Q: Which surface of the target, a DUF3617 domain-containing protein from Sulfuricellaceae, does this 67-residue minibinder cover?

Target: MKKLLLLPALFAVSQAYAEPNMQDGMWEITSKTEIQGLPPGSMPPNMTHTMKQCMTKQEAVPREQVKNPNCKMINTKVDGNTVTWNMQCRNPDGTVDSSGRITYSGTTFSGESRVNSTGGGMKMNMVQKMSGRRIGDCKK

Starting binder: DDDDDDDDDEEVIILTIIIIYLKMLLKVLKKLPKNAEGIHRIFIKIQIKQVKKLLKKYKKELKKRQQ

A model of the two together, with the target as the first chain:
């Protein structure tokens, strides 16, 4: 007399993919911005900005979307808790490269973003250093 | 009519260049949110706010020098 228990192995749902370690909630985001290529002696004032933003885990990774044929997301990558992205837009007047890198650590993040653009005979470069801290729940 | 006029002209030229640069940068930034989602869009919205604030400041400064 033998009893053989067949275990159903039905839970291999491959739709779950690794998300960065980031908690949903209200986040305080601080940005320090540098605008490059301005005339000498035109040092911009302190470009620090702090704001509150309700964030979800779904927002932690930029998604590829094709809404504008002149723009495309390239090189979107998730490597553990570090997310990188690049969006390139090509317009008749010039080009734009908007990119970033962010590392999540549960209730904090740090990162950098950059905009490089050409147009109207002008090069424009903007760099932001970004940090975030979860400060509580979102209120609805 | 004096040396003060030369200084004012240089300041106006510098401010004008800064304003043109910031206007072009703002125009570029305002086109990006339609194609961005998540954290990328949040960063672009912050970028827009910061450039708008700076542009408003320099436009006010230019007006003061031209009065």
């Amino acid at each position: 007399m033998k009893k053989l228990l067949l275990l159903p192995a039905l839970f291999a749902v491959s739709q779950a993919y690794a998300e960065p370690n980031m908690q949903d909630g209200m986040w305080e985001i601080t940005s320090k911005t540098e605008i490059q290529g301005l005339p000498p002696g035109s040092m911009p004032p302190n470009m620090t900005h702090t704001m509150k933003q309700c964030m979800t885990k779904q927002e932690a990774v930029p998604r590829e979307q094709v809404k504008n044929p002149n723009c495309k997301m390239i090189n979107t990558k998730v490597d553990g808790n570090t997310v990188t992205w690049n969006m390139q837009c090509r317009n008749p007047d010039g080009t734009v490269d908007s990119s970033g890198r962010i590392t999540y650590s549960g209730t904090t993040f740090s990162g950098e973003s950059r905009v490089n653009s050409t147009g109207g005979g002008m090069k424009m470069n903007m760099v932001q250093k970004m940090s975030g801290r979860r400060i509580g729940d979102c209120k609805k | 009519d004096d040396d003060d006029d030369d200084d004012d002209d240089e300041e106006v030229i510098i401010l004008t260049i800064i304003i043109i640069y910031l206007k072009m940068l703002l125009k570029v930034l305002k086109k990006l949110p339609k194609n961005a989602e998540g954290i990328h869009r949040i960063f672009i919205k912050i970028q827009i706010k910061q450039v708008k604030k700076l542009l408003k400041k320099y436009k006010k400064e230019l007006k003061k020098r031209q009065q």

A: Its two helices cover a methionine-rich face of β-strands and the neighbouring loops. All structures here are computed models, and the binding outcomes are predicted from them rather than measured. Each variant mutates the baseline, the best binder so far, and is compared with it.

Q: What does Leu54Glu do in helix 2?

A: The ranking hardly moves, so leucine stays. Either side chain lies against target Met47, suggesting this contact does not require leucine.

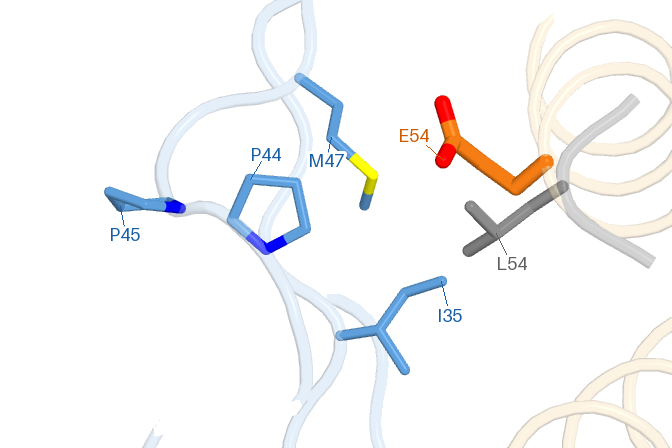
Leu54Glu, with the old side chain gray, the new one orange, and target Ile35, Pro44, Pro45 and Met47 blue. The close-ups each come from a single predicted structure, whose polar contacts are dashed; the text counts only contacts that most of the models share.

Q: And Ala36Thr, in the connecting loop?

A: It ranks lower. Neither residue consistently touches the target, so contacts do not explain why.

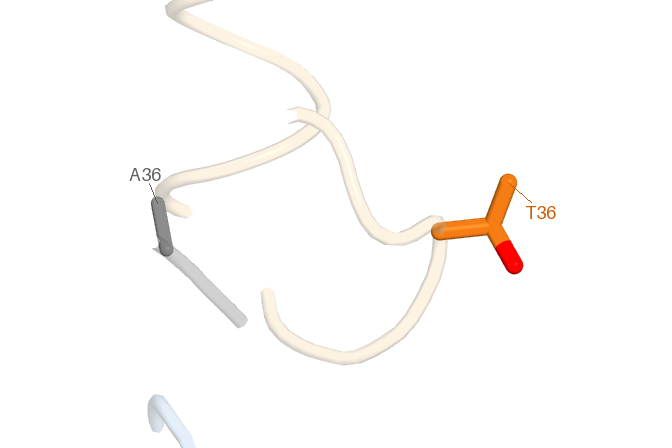
Ala36Thr, with the old binder superimposed on the new pose and no target residue nearby.

Q: What about Lys34Gln+Ile39His+Leu54Met?

A: The modelled interaction gets weaker. In helix 2, His39 gains hydrogen bonds but loses isoleucine's contacts with target Pro62, Trp85 and Ile102, possibly a poor trade. Binder Met54 adds contacts, while position 34 makes none.

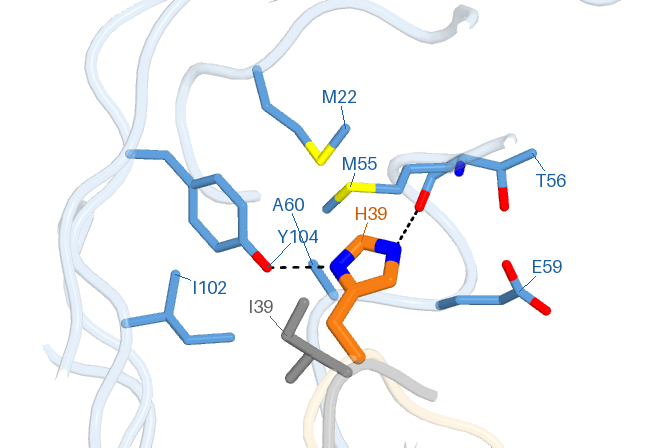
Ile39His beside target Met55, Thr56, Glu59 and Tyr104.

Q: How does Met24Ile+Ile39His+Val51Tyr fare?

A: It ranks far lower, and the binder cannot be placed reliably. All three original side chains met hydrophobic target residues, but no single mutation can be blamed.

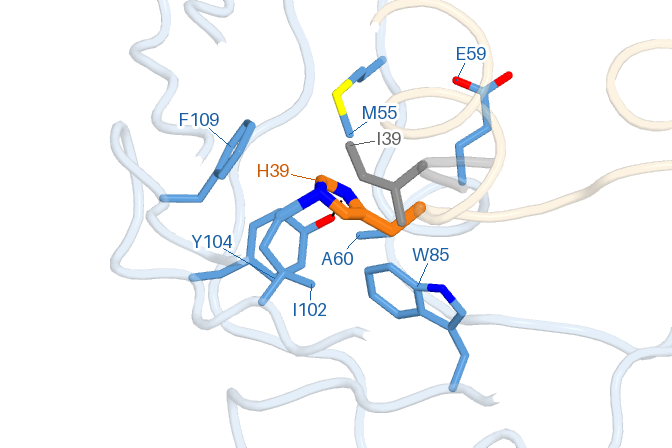
Ile39His with target Met55, Trp85, Ile102 and Tyr104.

Q: And Ile42Lys+Phe43Val+Ile44Ser, all in helix 2?

A: This is predicted to destabilize the complex. Lys42 trades packing for a backbone hydrogen bond and a salt bridge to target Glu59, Val43 falls short of target Phe109, and Ser44 loses a marginal contact. Reduced hydrophobic burial may outweigh the polar gains.

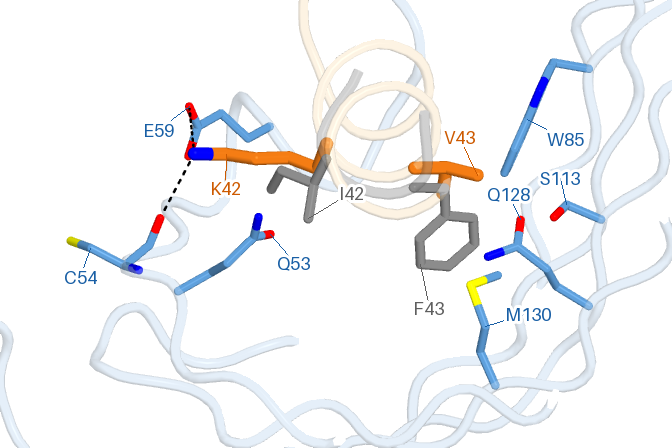
Ile42Lys+Phe43Val near target Cys54, Glu59, Trp85 and Met130.

Q: What happens with Glu10Ile+Pro33Ser+Lys49Ile?

A: It ranks higher and becomes the baseline. In helix 2, Ile49 rests against target His49, which lysine only grazed, and binder Lys53 gains a hydrogen bond to that histidine. Helix 1 positions 10 and 33 stay off the target, though they could act indirectly.

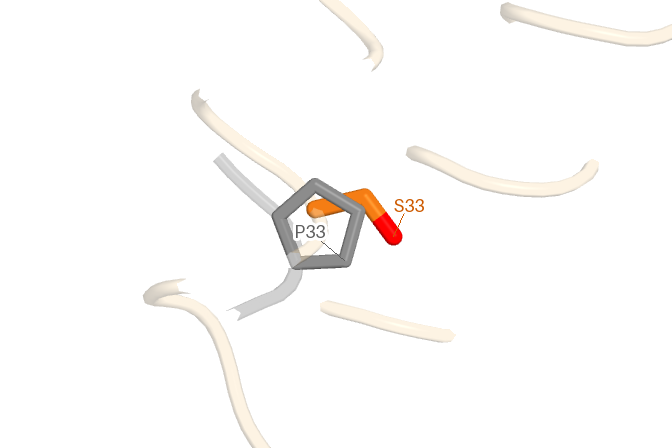
Pro33Ser, with no target residue close enough to draw.

Q: How about Tyr21Phe+Val51Tyr+Leu54Val?

A: The modelled interaction gets much weaker. Lacking a hydroxyl, Phe21 in helix 1 loses the hydrogen bonds to the target backbone at Gln36 and Asn125. Binder Tyr51 reaches target Ile35 and Met124, perhaps crowding out helix 1, which loses contacts there. Val54 lets go of target Met47.

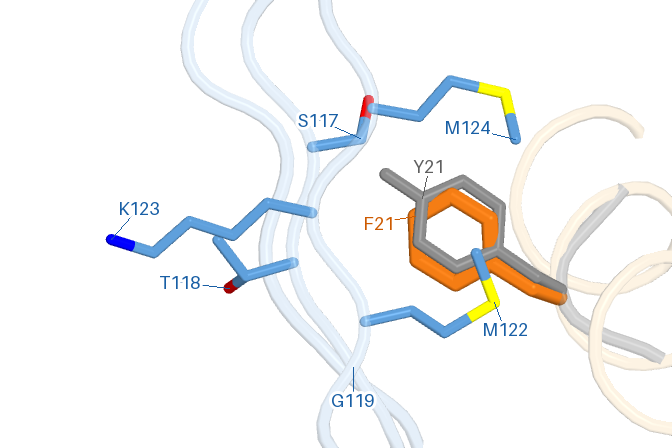
Tyr21Phe near target Ser117, Met122 and Met124, with the old binder superimposed on the new pose.

Q: And Tyr58Phe, late in helix 2?

A: It ranks about level and is not kept. The hydrogen bond to target Ser42's backbone disappears, so it seems dispensable.

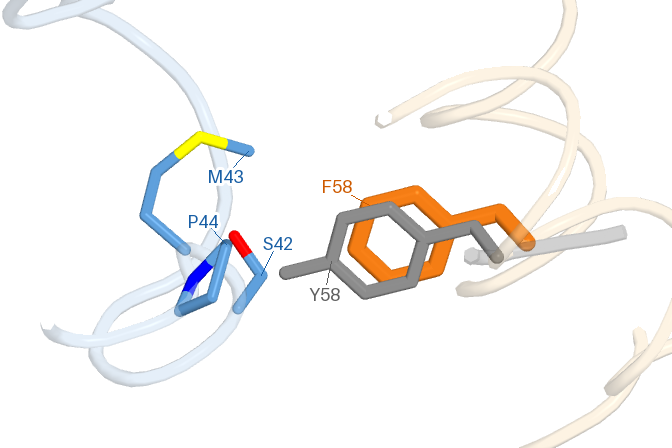
Tyr58Phe beside target Ser42, Met43 and Pro44.

Q: What of Leu22Met+Ile39Ala+Tyr58Phe?

A: That ranks lower. Ala39 keeps its backbone hydrogen bond but loses contact with target Met55, Pro62, Trp85 and Ile102. Since binder position 22 is peripheral and Tyr58Phe alone was neutral, the vacated pocket is the likeliest cause.

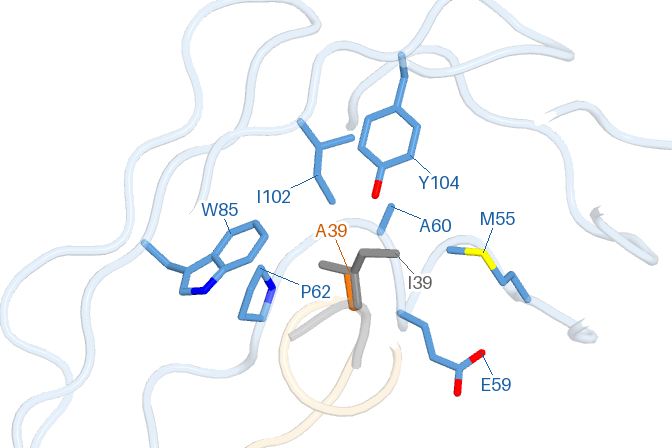
Ile39Ala among target Met55, Pro62, Trp85 and Ile102.

Q: What does the reversion Ile49Lys do?

A: The modelled interaction is essentially unchanged, and Ile49 stays. Lysine again only brushes target His49 and Met51, so the earlier gain probably owes more to Glu10Ile, Pro33Ser or both.

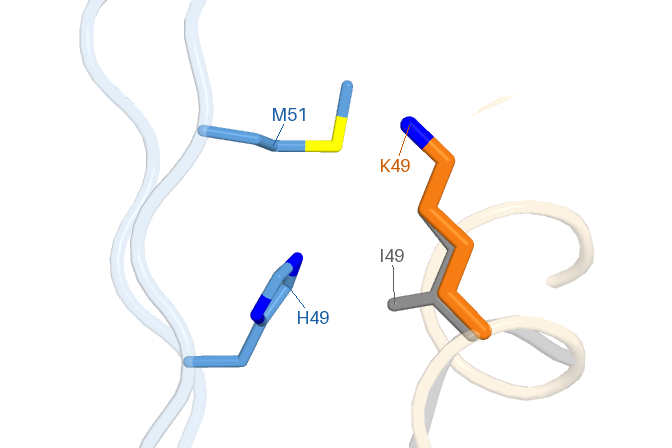
Ile49Lys beside target His49 and Met51.

Q: And Tyr21Val+Met24Tyr+Val28Asn, along helix 1?

A: It ranks about the same, leaving the baseline in place. Val21 loses tyrosine's hydrogen bonds, but Tyr24 meets target Gly119 and Gly120, and Asn28 hydrogen-bonds to target Thr95, Ser117 and Thr118. These gains may offset the losses.

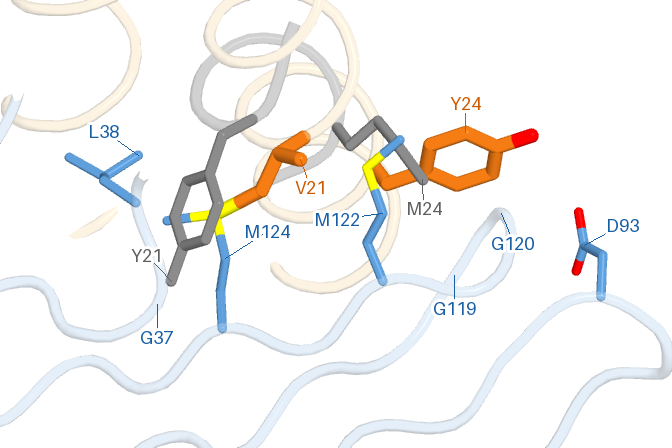
Tyr21Val+Met24Tyr near target Gly119, Gly120, Met122 and Met124.

Q: How does Met24Ile+Ile42Thr+Phe43Tyr compare?

A: It is predicted to destabilize the complex greatly. Tyr43 brings a hydroxyl into the greasy pocket around target Trp85, which may be costly, and loses target Phe109. Thr42 and Ile24 also lose their contacts with target methionines, so the cause is uncertain.

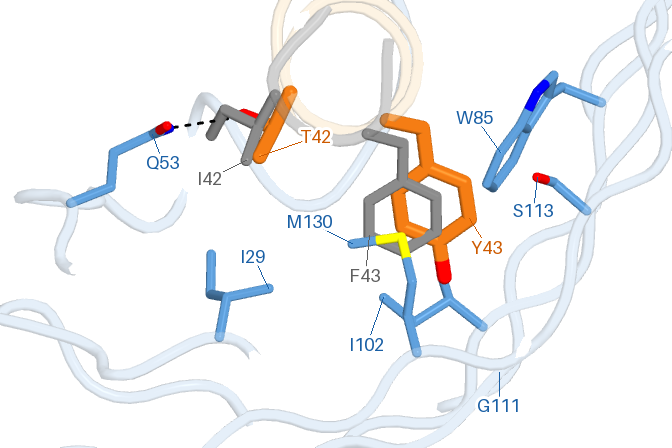
Ile42Thr+Phe43Tyr with target Gln53, Trp85, Ile102 and Met130.

Q: What about Met24His+Leu25Glu+Leu32Tyr in helix 1?

A: The variant ranks much lower. Glu25 puts a charge against target Met124 and Met126, plausibly an expensive burial. His24 loses target Met124, Tyr32 shifts toward target Cys71 and Cys89, and binder Val28 loses its packing.

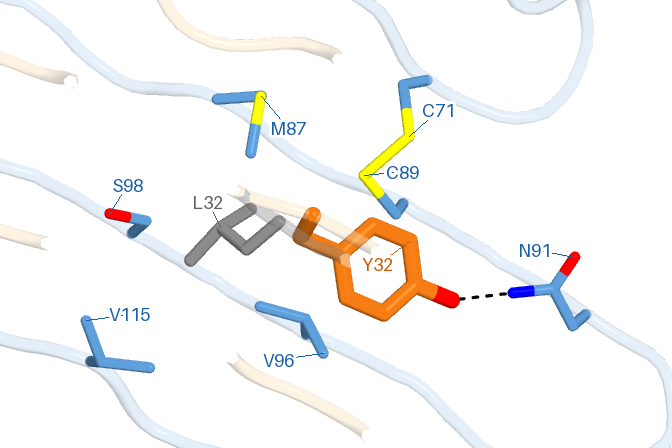
Leu32Tyr near target Cys71, Cys89, Asn91 and Val96.

Q: And Met24Gln+Ile44Thr+Tyr58Glu?

A: The ranking holds steady, as does the baseline. Gln24 still reaches target Met122 and Met124, perhaps because it resembles methionine in length. Binder positions 44 and 58 had little contact to lose.

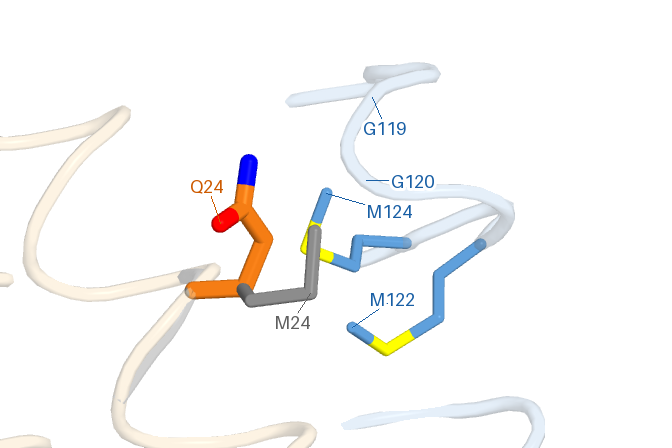
Met24Gln beside target Gly119, Met122 and Met124.

Q: What comes of His40Ile+Val51Phe+Lys53Tyr in helix 2?

A: The modelled interaction weakens sharply. Binder positions 40 and 53 lose their hydrogen bonds to target Ser98 and His49, respectively. Phe51 reaches target Ile35 and Met124 while helix 1 loses contacts, again suggesting crowding.

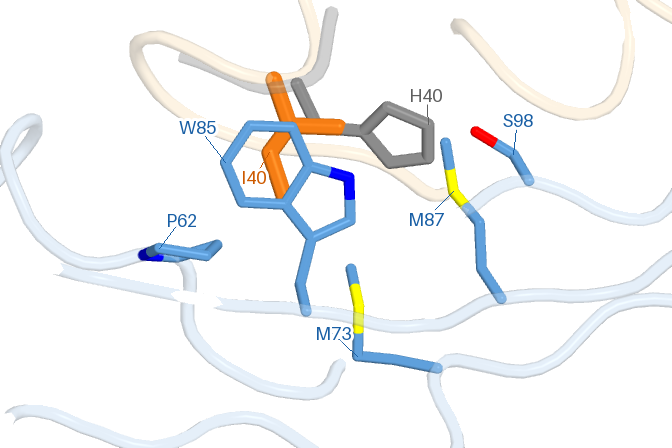
His40Ile among target Pro62, Met73, Trp85 and Ser98.

Q: And Tyr21His+Leu25Tyr+Phe43Lys?

A: It ranks far lower, with no dependable bound arrangement to read contacts from. Lysine in place of the ring that met target Trp85 and Phe109 is a likely liability, though both helix 1 mutations also alter interface residues.

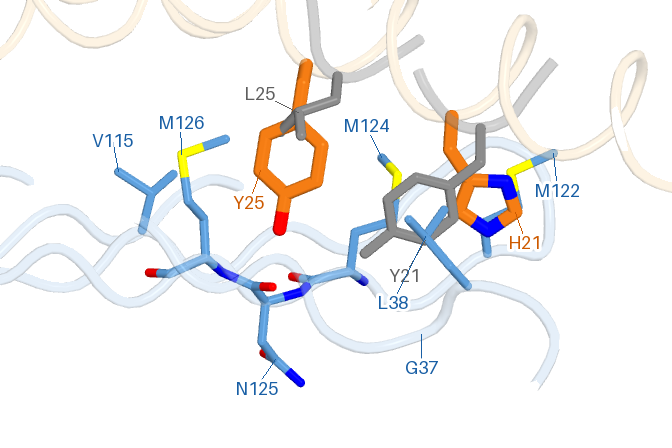
Tyr21His+Leu25Tyr with target Leu38, Met122, Met124 and Met126.

Q: How about Leu29Ser+Ile39Thr+Leu54Ile?

A: A large destabilization is predicted, and the binder shifts. Ser29 in helix 1 gives up target Val115 and Met126, Thr39 swaps packing for hydrogen bonds, and Ile54 exchanges target Pro44 for Ile35. Losing hydrophobic anchors on both helices may explain it.

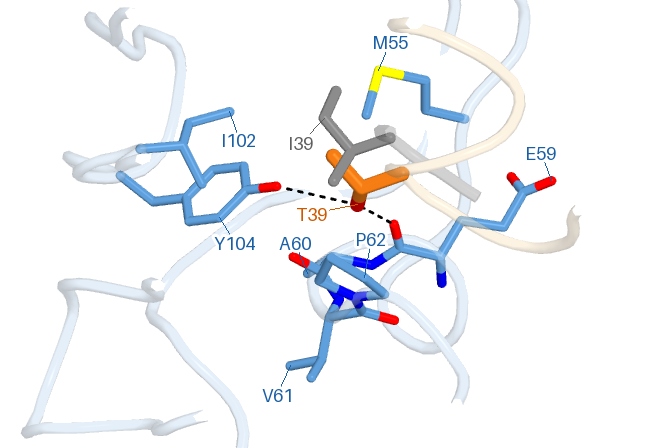
Ile39Thr near target Glu59, Ala60, Pro62 and Tyr104.

Q: What does Lys31Phe do in helix 1?

A: It is predicted to stabilize the complex and becomes the baseline. Lysine only skimmed target Asp93, whereas phenylalanine settles against target Cys71, Cys89 and Val96. Covering this nonpolar patch apparently outweighs the contacts lost elsewhere.

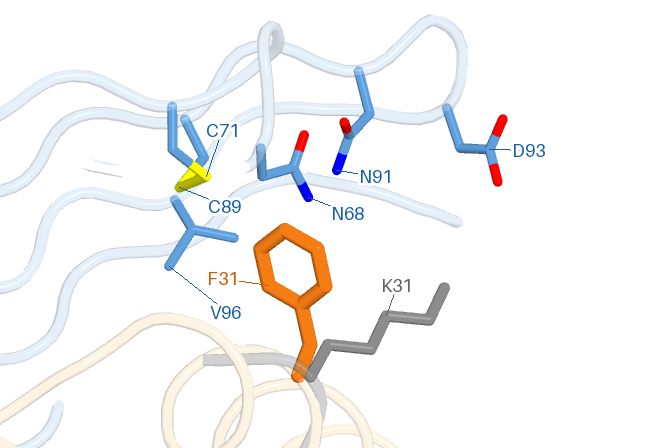
Lys31Phe beside target Cys71, Cys89, Asp93 and Val96.

Q: Which design is best overall?

A: The one carrying Glu10Ile+Lys31Phe+Pro33Ser+Lys49Ile, which ranks higher than the start and has a confidently predicted interface.

Final binder: DDDDDDDDDIEVIILTIIIIYLKMLLKVLKFLSKNAEGIHRIFIKIQIIQVKKLLKKYKKELKKRQQ

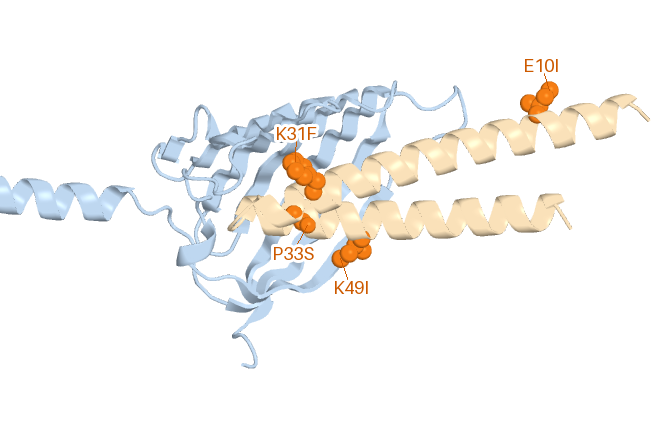
The final complex, with the target pale blue, the binder pale orange and the mutated side chains as orange spheres.

Q: So what does this target want from a binder?

A: The predictions favor hydrophobic anchors on both helices. On helix 2, Ile39 and Phe43 fill the region around target Trp85 and Ile102, with binder Ile46 alongside. Polar binder residues His40, Gln47 and Gln50 add hydrogen bonds to the target's strands. On helix 1, Tyr21 and Leu25 cover target Ile35 and Met124, binder Leu29 and Leu32 extend the nonpolar face, and an aromatic ring at 31 covers the target's cysteine patch, the only gain traced to a single mutation.

Binder positions 49, 54 and 58 tolerate some change, as does 24, and even Tyr21 can go when its neighbours supply new contacts. The predictions disfavor small or polar residues at 39, smaller or more polar ones at 43, aromatics at 51, charge at 25 and threonine at 36. Except for the last, these cautions are inferred from combined mutations.